A tryptophan on one of the target's helices lies at the site this nanobody covers, with a histidine-bearing loop and a stretch of strand nearby. The target is a DUF4254 domain-containing protein from an unclassified Blastococcus, possibly a single domain of it. All the structures and binding effects here come from computation, not from experiment.

Target: MADRTPTVVELMAEHTDAFLWNRSPDQQPDDDYVVDPAALGISPELVARLATWNVEWSRRALDLGGPGDRVVEAAAWAREGLRLAHRLQNEFDALGHDIDVRCAHDDDPRPLRERRGP

Starting nanobody: EVQLVESGGGLVQPGGSLRLSCAASGVTYSIKMVGWFRQAPGKGREFVATHSTYGGRSRTNYADSVKGRFTISRDNAGNSVYLQMNSLRAEDTAVYYCLFRVRLSEGSRLTVEYWGQGTQVTVSS

The two are predicted to dock like this:
Amino acid sequence: MADRTPTVVELMAEHTDAFLWNRSPDQQPDDDYVVDPAALGISPELVARLATWNVEWSRRALDLGGPGDRVVEAAAWAREGLRLAHRLQNEFDALGHDIDVRCAHDDDPRPLRERRGP
Amino acid sequence: EVQLVESGGGLVQPGGSLRLSCAASGVTYSIKMVGWFRQAPGKGREFVATHSTYGGRSRTNYADSVKGRFTISRDNAGNSVYLQMNSLRAEDTAVYYCLFRVRLSEGSRLTVEYWGQGTQVTVSS
């Protein structure tokens, strides 16, 4: 049973504490699907901002979602998510991790390294 | 337009079981996550269980208060979600809502969340 460093991660908000997901194509069934950015050396300040951003998604969806309602992502929140994903990519790169970051809240599915920013 | 209809709620004694169902109609694009949330009187809506599917992989998650007692499942078509609730307690009394997270449009990675109307679960001696 080996703990494999992910090669692709995705920032995706959920109604739980998890917001960073292993999307590596070589992922095995026993690998953790939830990625802990602190365990990979991401700064505590960025970890806290990511967590706050994730909570904001859940808070908005729960506050605005009444019986029979439809809740679409807020553009400003999604843009902040993309900005945080770029920062996460920069921190992974600075740490020497070969990890591609993607953002689920942006329509461009390419890894962020292949893009010129938001 | 996507519509969600919950059913299966009711009055049950402590230790009893109920099975909630949620049927979706009008689903055109892929369903990325389904879930159950609940709201007790005078409280905020809280997470109960989710089943997410991304990249052909599935993950379930449960609130600590229901782990081992509740089981989320989906039918093969994916348009219905269920919550099997065993060993029910008075604190499980709430309106239960289903949630579907659906791709906003073909080709879009953005999503929209649809909420059901709710079904009442009452656990009382």

Residues are numbered sequentially along each chain, not by an antibody scheme. Every swap is in the binder, and each design is compared with the reference, the best design up to that point.

## Positions 58, 110 and 111

What does S58V/L110V/T111Y do? Ser58 in CDR2 grazes the target's Tyr33. In CDR3, Leu110 rests on target residues His105, Asp106 and Asp107, and Thr111's backbone hydrogen-bonds to Glu73.

The design is predicted to bind more weakly. It has no reliable pose, so the loss cannot be traced to any one swap.

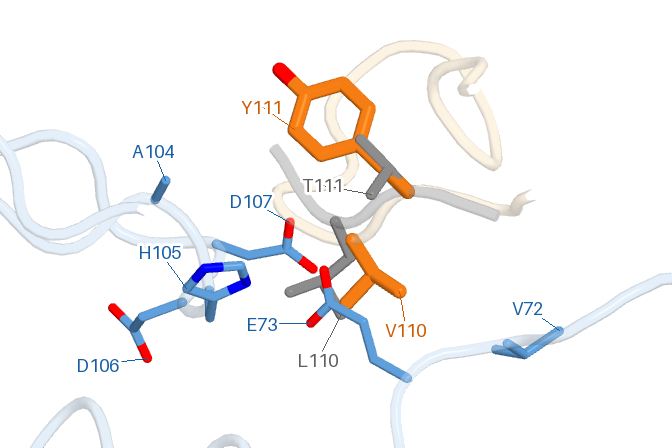
T111Y and L110V overlaid on the earlier pose near Glu73 and His105, with old side chains gray, new ones orange and target residues blue. Each close-up shows one of several predicted models, with close polar atoms joined by dashes; some don't hold up in repeat predictions, and the text doesn't count them.

## Tyrosine at 59

How does R59Y fare in CDR2, where Arg59 packs against the target's Tyr33?

Predicted binding is tighter, and this becomes the reference. Tyr59 keeps that contact, packs on the target's Arg23 and hydrogen-bonds to Gln27, while the binder's Thr50 gains a hydrogen bond to Glu14. A neutral ring with a hydroxyl probably suits this spot better than a positive charge beside Arg23.

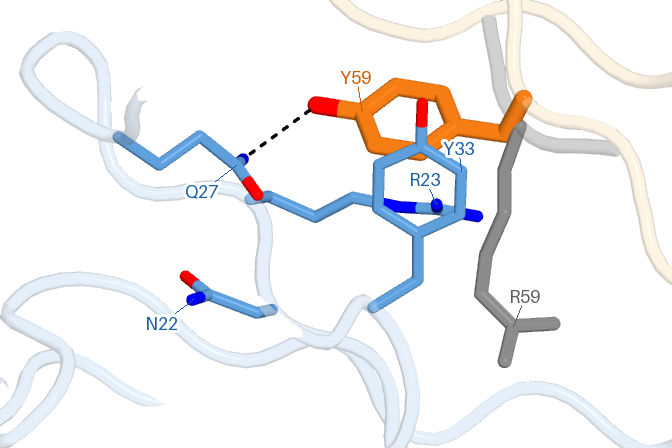
R59Y among the target's Arg23, Gln27 and Tyr33, with the old binder laid onto the new pose.

## Positions 54, 111 and 112

What comes of Y54S/T111R/V112Y? In the reference, Tyr54 of CDR2 lies against the target's Glu10 and Arg23, Thr111 hydrogen-bonds with Glu73, and Val112 packs on Arg70 and Val72.

The design is expected to bind far more weakly, and its placement is uncertain. Removing a ring from CDR2 could be responsible, as could crowding the target's strand with larger side chains.

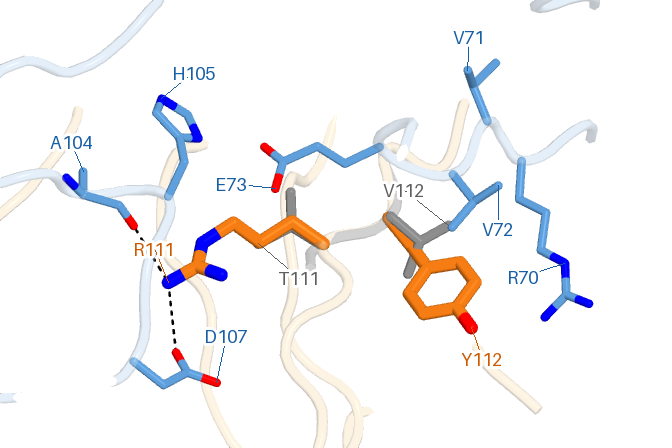
T111R and V112Y beside the target's Arg70, Val72 and Glu73.

## Leucine at 113

What happens with E113L? Glu113 in CDR3 hydrogen-bonds to the target's His15, packs on His15 and Trp57, and pairs its backbone with Val71.

This design is predicted to bind more weakly. Leucine keeps the backbone pairing and touches Trp57 and Ala61, but gives up His15. In this setting, the added nonpolar contact may not repay the lost hydrogen bond.

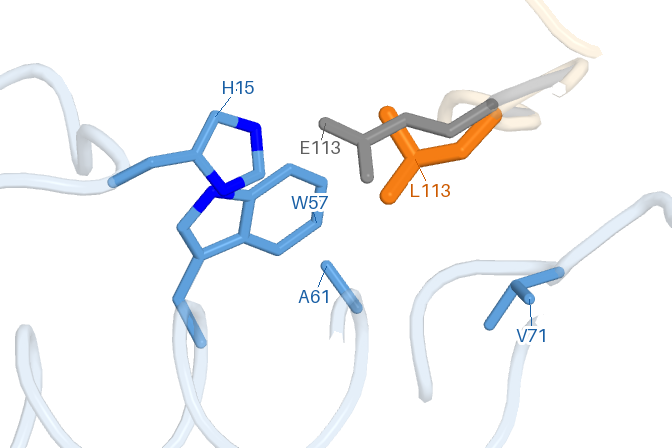
E113L with the target's His15, Trp57, Ala61 and Val71.

## Phenylalanine at 101

And R101F? Arg101, also in CDR3, hydrogen-bonds to the backbone of the target's Ala13.

Predicted binding is much weaker, and no convincing pose emerges. Phenylalanine cannot donate a hydrogen bond and carries no charge, so the arginine's polar tip is plausibly an anchor.

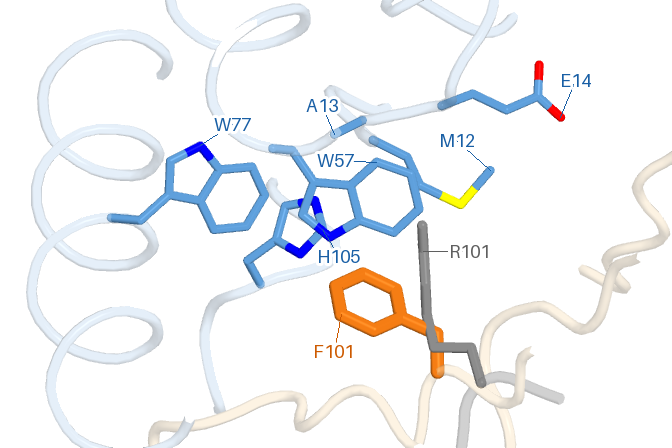
R101F near the target's Ala13, Trp57 and His105.

## Phenylalanine at 113

How does E113F compare? The reference still has Glu113, bonded to the target's His15 and lying against Trp57.

The design is predicted to bind more weakly. The ring packs on Trp57, Ala61 and Val71 and the backbone pairing survives, but as with leucine, the His15 bond goes. Its loss may again be the cost in this background.

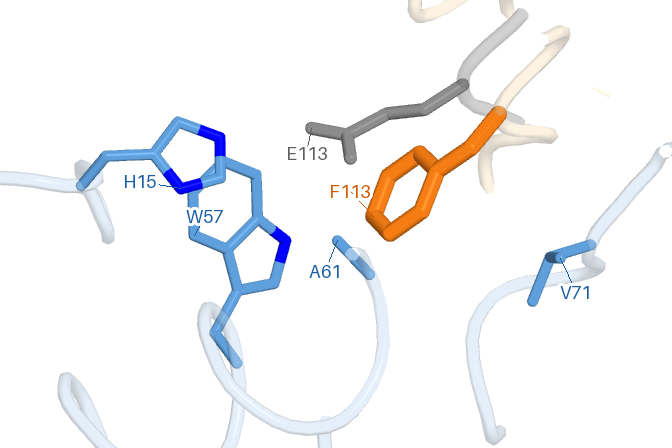
E113F with the target's His15, Trp57, Ala61 and Val71.

## Glutamate at 59

What does Y59E change? Tyr59 packs on the target's Arg23 and Tyr33 and hydrogen-bonds to Gln27.

Modelled binding is weaker. Glu59 forms a salt bridge with Arg23 and still touches Tyr33, but the Gln27 bond disappears, along with the binder's Thr50 contacts to Glu14. An exposed charge pair seems worth less here than the tyrosine's fit.

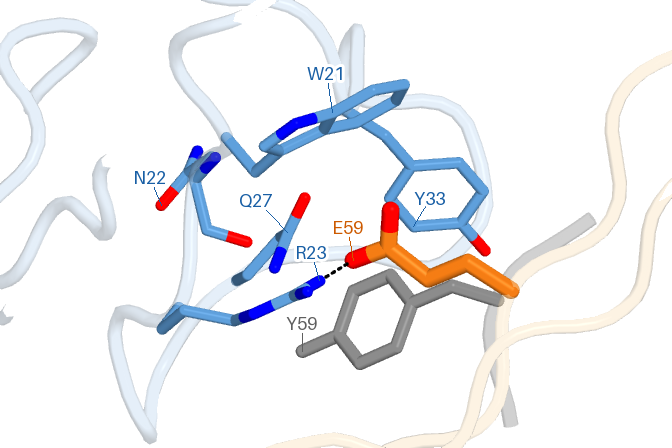
Y59E among the target's Arg23, Gln27 and Tyr33.

## Alanine at 110

What is the effect of L110A? In the reference, Leu110 sits against the target's Glu73 and Ala75.

The variant is expected to bind more weakly. Alanine only brushes Glu73 and no longer reaches Ala75, which suggests that leucine's nonpolar bulk covers useful surface.

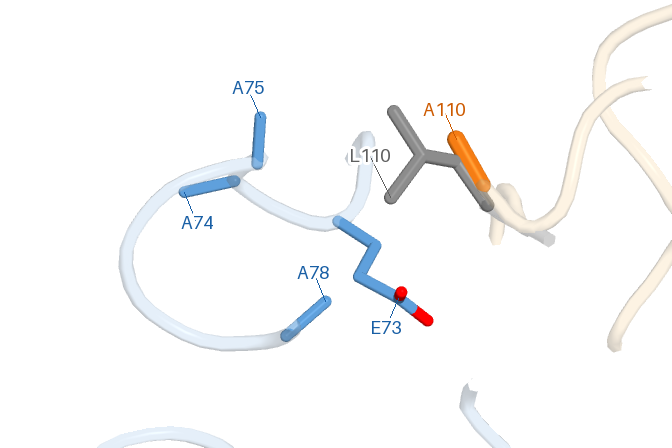
L110A beside the target's Glu73 and Ala75.

## Aspartate at 111

How does T111D turn out? Thr111 hydrogen-bonds to the target's Glu73 through both its backbone and its side chain.

The design is predicted to bind more tightly and takes over as the reference. Asp111 keeps the backbone bonds, but loses the side-chain bond and puts a negative charge near Glu73. That would normally be unfavorable, and the contacts do not explain the gain.

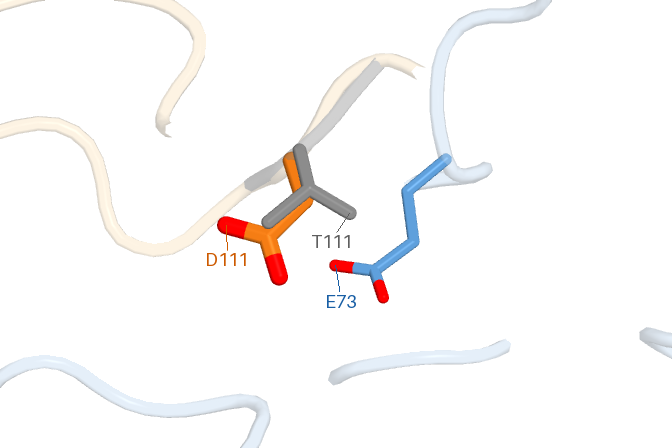
T111D next to the target's Glu73.

## Leucine at 113, with Asp111

What does E113L do now that the binder carries Asp111? Glu113 still bonds to the target's His15, packs on Trp57 and pairs with Val71.

This time the prediction is tighter binding, and the swap is carried forward. Leu113 makes the same contacts as before, while the binder's Met33 and Arg101 now also pack on Trp57. Perhaps Asp111 makes a second acid in the loop less welcome, tipping the balance toward leucine. The two tests differ only at 111, so the swap's predicted value depends on that neighbor.

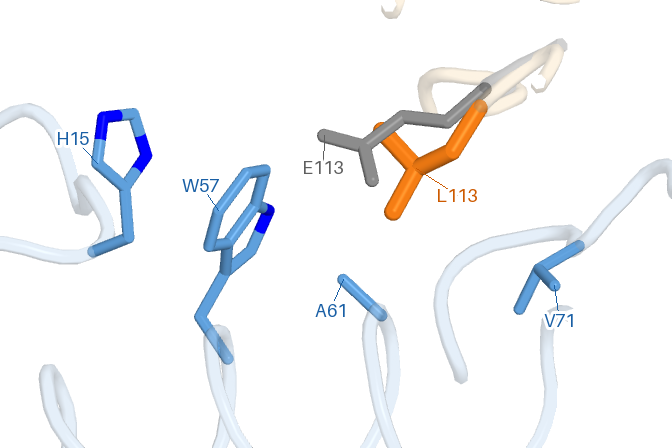
E113L with the target's His15, Trp57, Ala61 and Val71.

## Tyrosine at 33

What about M33Y in CDR1? The binder's Met33 packs on the target's His15 and Trp57.

The design is predicted to bind far more weakly. The tyrosine reaches Met12 and Glu14 and still touches Trp57, but leaves His15 and makes no hydrogen bond. With these neighbors, the rigid ring may be unable to settle where its hydroxyl finds a partner.

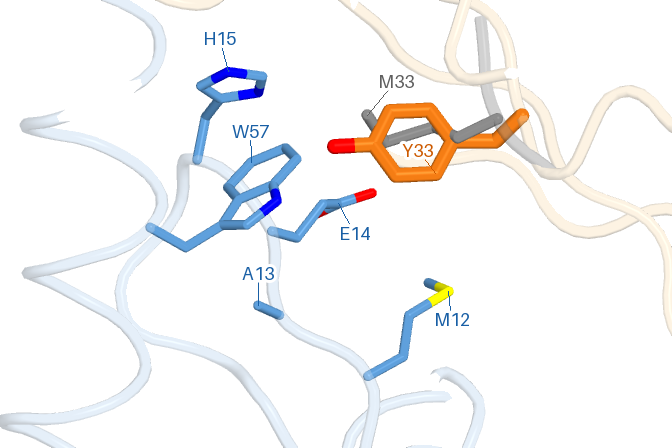
M33Y among the target's Met12, Glu14, His15 and Trp57.

## Positions 32, 33 and 99

How does K32I/M33Y/L99I perform? Lys32 has no lasting target contact, Met33 lies on the target's His15 and Trp57, and Leu99 in CDR3 just grazes Trp57.

Together the swaps are predicted to bind more tightly, giving a new reference. The binder's Tyr33 now packs on Met12, Glu14 and His15 and hydrogen-bonds to His15 and Trp57. Ile32 and Ile99 only brush Met12 and His15, respectively, so one or both may work by helping to seat the ring. The credit belongs to the combination.

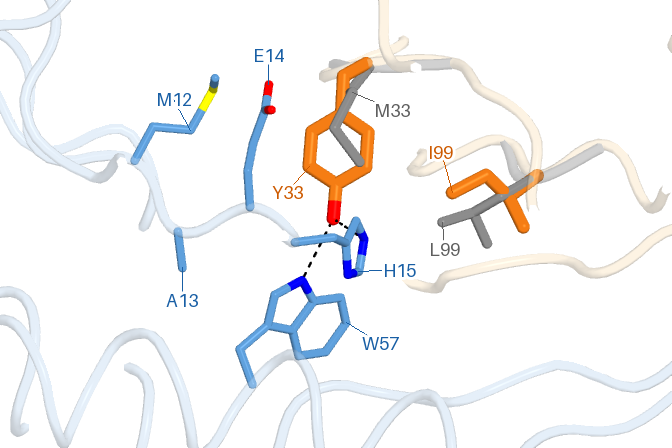
M33Y and L99I near the target's Met12, Glu14, His15 and Trp57.

## Positions 59, 110 and 111

Where does Y59Q/L110K/D111F lead? Tyr59 contacts the target's Asn22, Arg23, Gln27 and Tyr33, Leu110 packs on Glu73 and Ala75, and Asp111's backbone bonds to Glu73.

Predicted binding is much weaker. Gln59 retains only the target's Tyr33, Lys110 moves to His105 and Asp107, and Phe111 lands on Met12 without the Glu73 bonds. The interface appears to shift, and no single swap can be blamed.

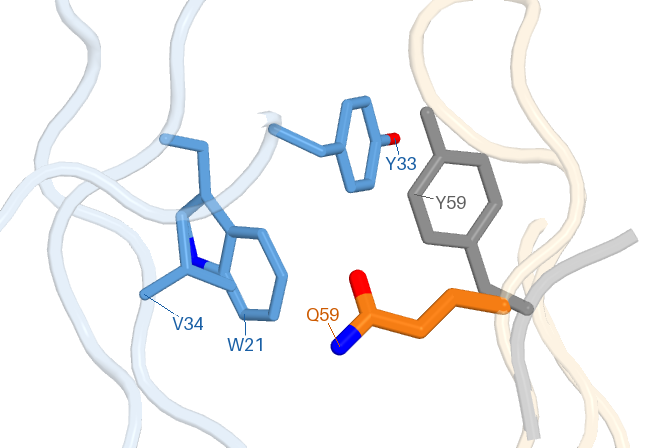
Y59Q near the target's Trp21, Tyr33 and Val34, with the old binder laid onto the new pose.

## Aspartate at 30

What does S30D do in CDR1, where Ser30 makes no steady contact with the target?

The design is predicted to bind about as well, and the reference stands. Aspartate finds no partner either, which probably explains the indifference.

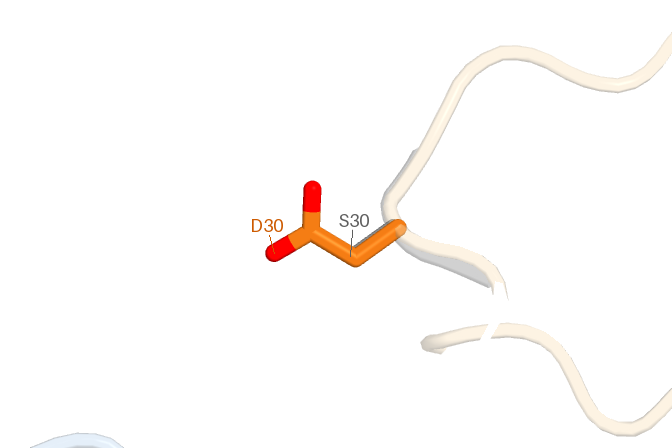
S30D, with no target residue close enough to be drawn.

## Tryptophan at 54

How does Y54W fare, given that Tyr54 rests on the target's Glu10 and Arg23?

Predicted binding hardly changes, so tyrosine stays. Tryptophan loses Glu10 but keeps Arg23, suggesting that either ring can lie against the arginine.

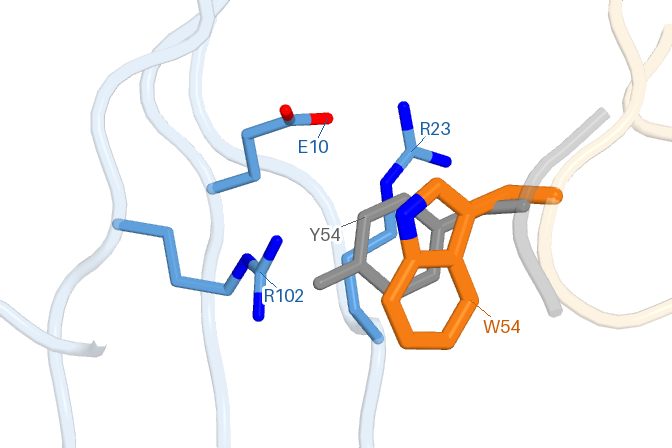
Y54W beside the target's Glu10 and Arg23.

## Isoleucine at 112

What follows from V112I? Val112 packs on the target's Arg70 and Val72.

The variant is expected to bind much as before, and the swap is not kept. Ile112 touches only Arg70, so its extra carbon apparently finds nothing useful to fill.

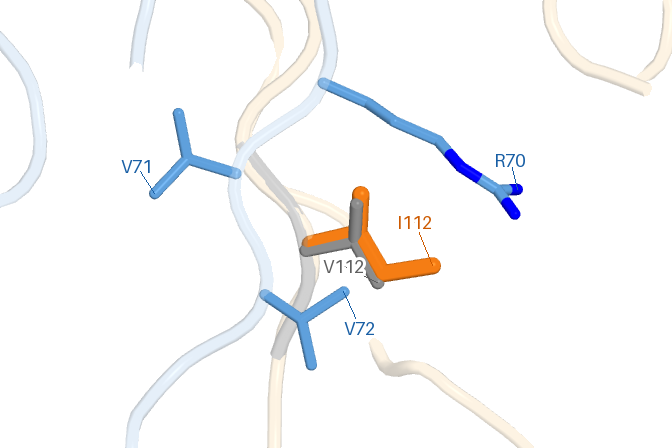
V112I beside the target's Arg70, Val71 and Val72.

## What this target wants

The best design carries K32I/M33Y/R59Y/L99I/T111D/E113L. It has a confidently modelled interface and is predicted to bind far more tightly than the starting nanobody.

Final nanobody: EVQLVESGGGLVQPGGSLRLSCAASGVTYSIIYVGWFRQAPGKGREFVATHSTYGGRSYTNYADSVKGRFTISRDNAGNSVYLQMNSLRAEDTAVYYCIFRVRLSEGSRLDVLYWGQGTQVTVSS

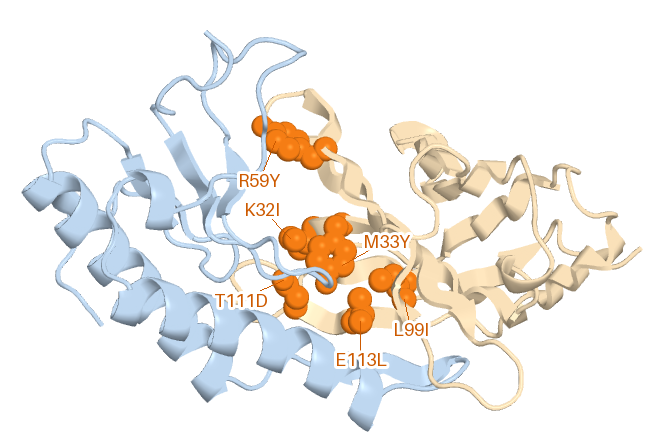
The whole final complex, with the target pale blue, the binder pale orange and side chains that differ from the start as orange spheres.

The predictions favor a binder that surrounds the target's Trp57 and His15. Tyrosine at binder position 33 hydrogen-bonds to both, but is favored only in company with the Ile32 and Ile99 pair. Leucine at 113 packs on Trp57 and wins once Asp111 is present. Arg101 is worth keeping, since it reaches the target's Ala13, Trp57, Glu73 and His105.

On one flank, binder positions 111, 113, 115 and 116 make backbone hydrogen bonds along the target from Gly68 to Glu73. This stretch favors leucine's bulk at 110, aspartate over threonine at 111, and valine or isoleucine at 112. On the other, Tyr59 fits among the target's Asn22, Arg23, Gln27 and Tyr33, and either tyrosine or tryptophan serves at 54.

The predictions argue against a charged residue at 59, phenylalanine at 101, alanine at 110, and tyrosine introduced alone at 33. Every design with a bulky residue at 111 also fares worse, though always alongside other swaps. Around Trp57, a side chain is best judged together with its neighbors.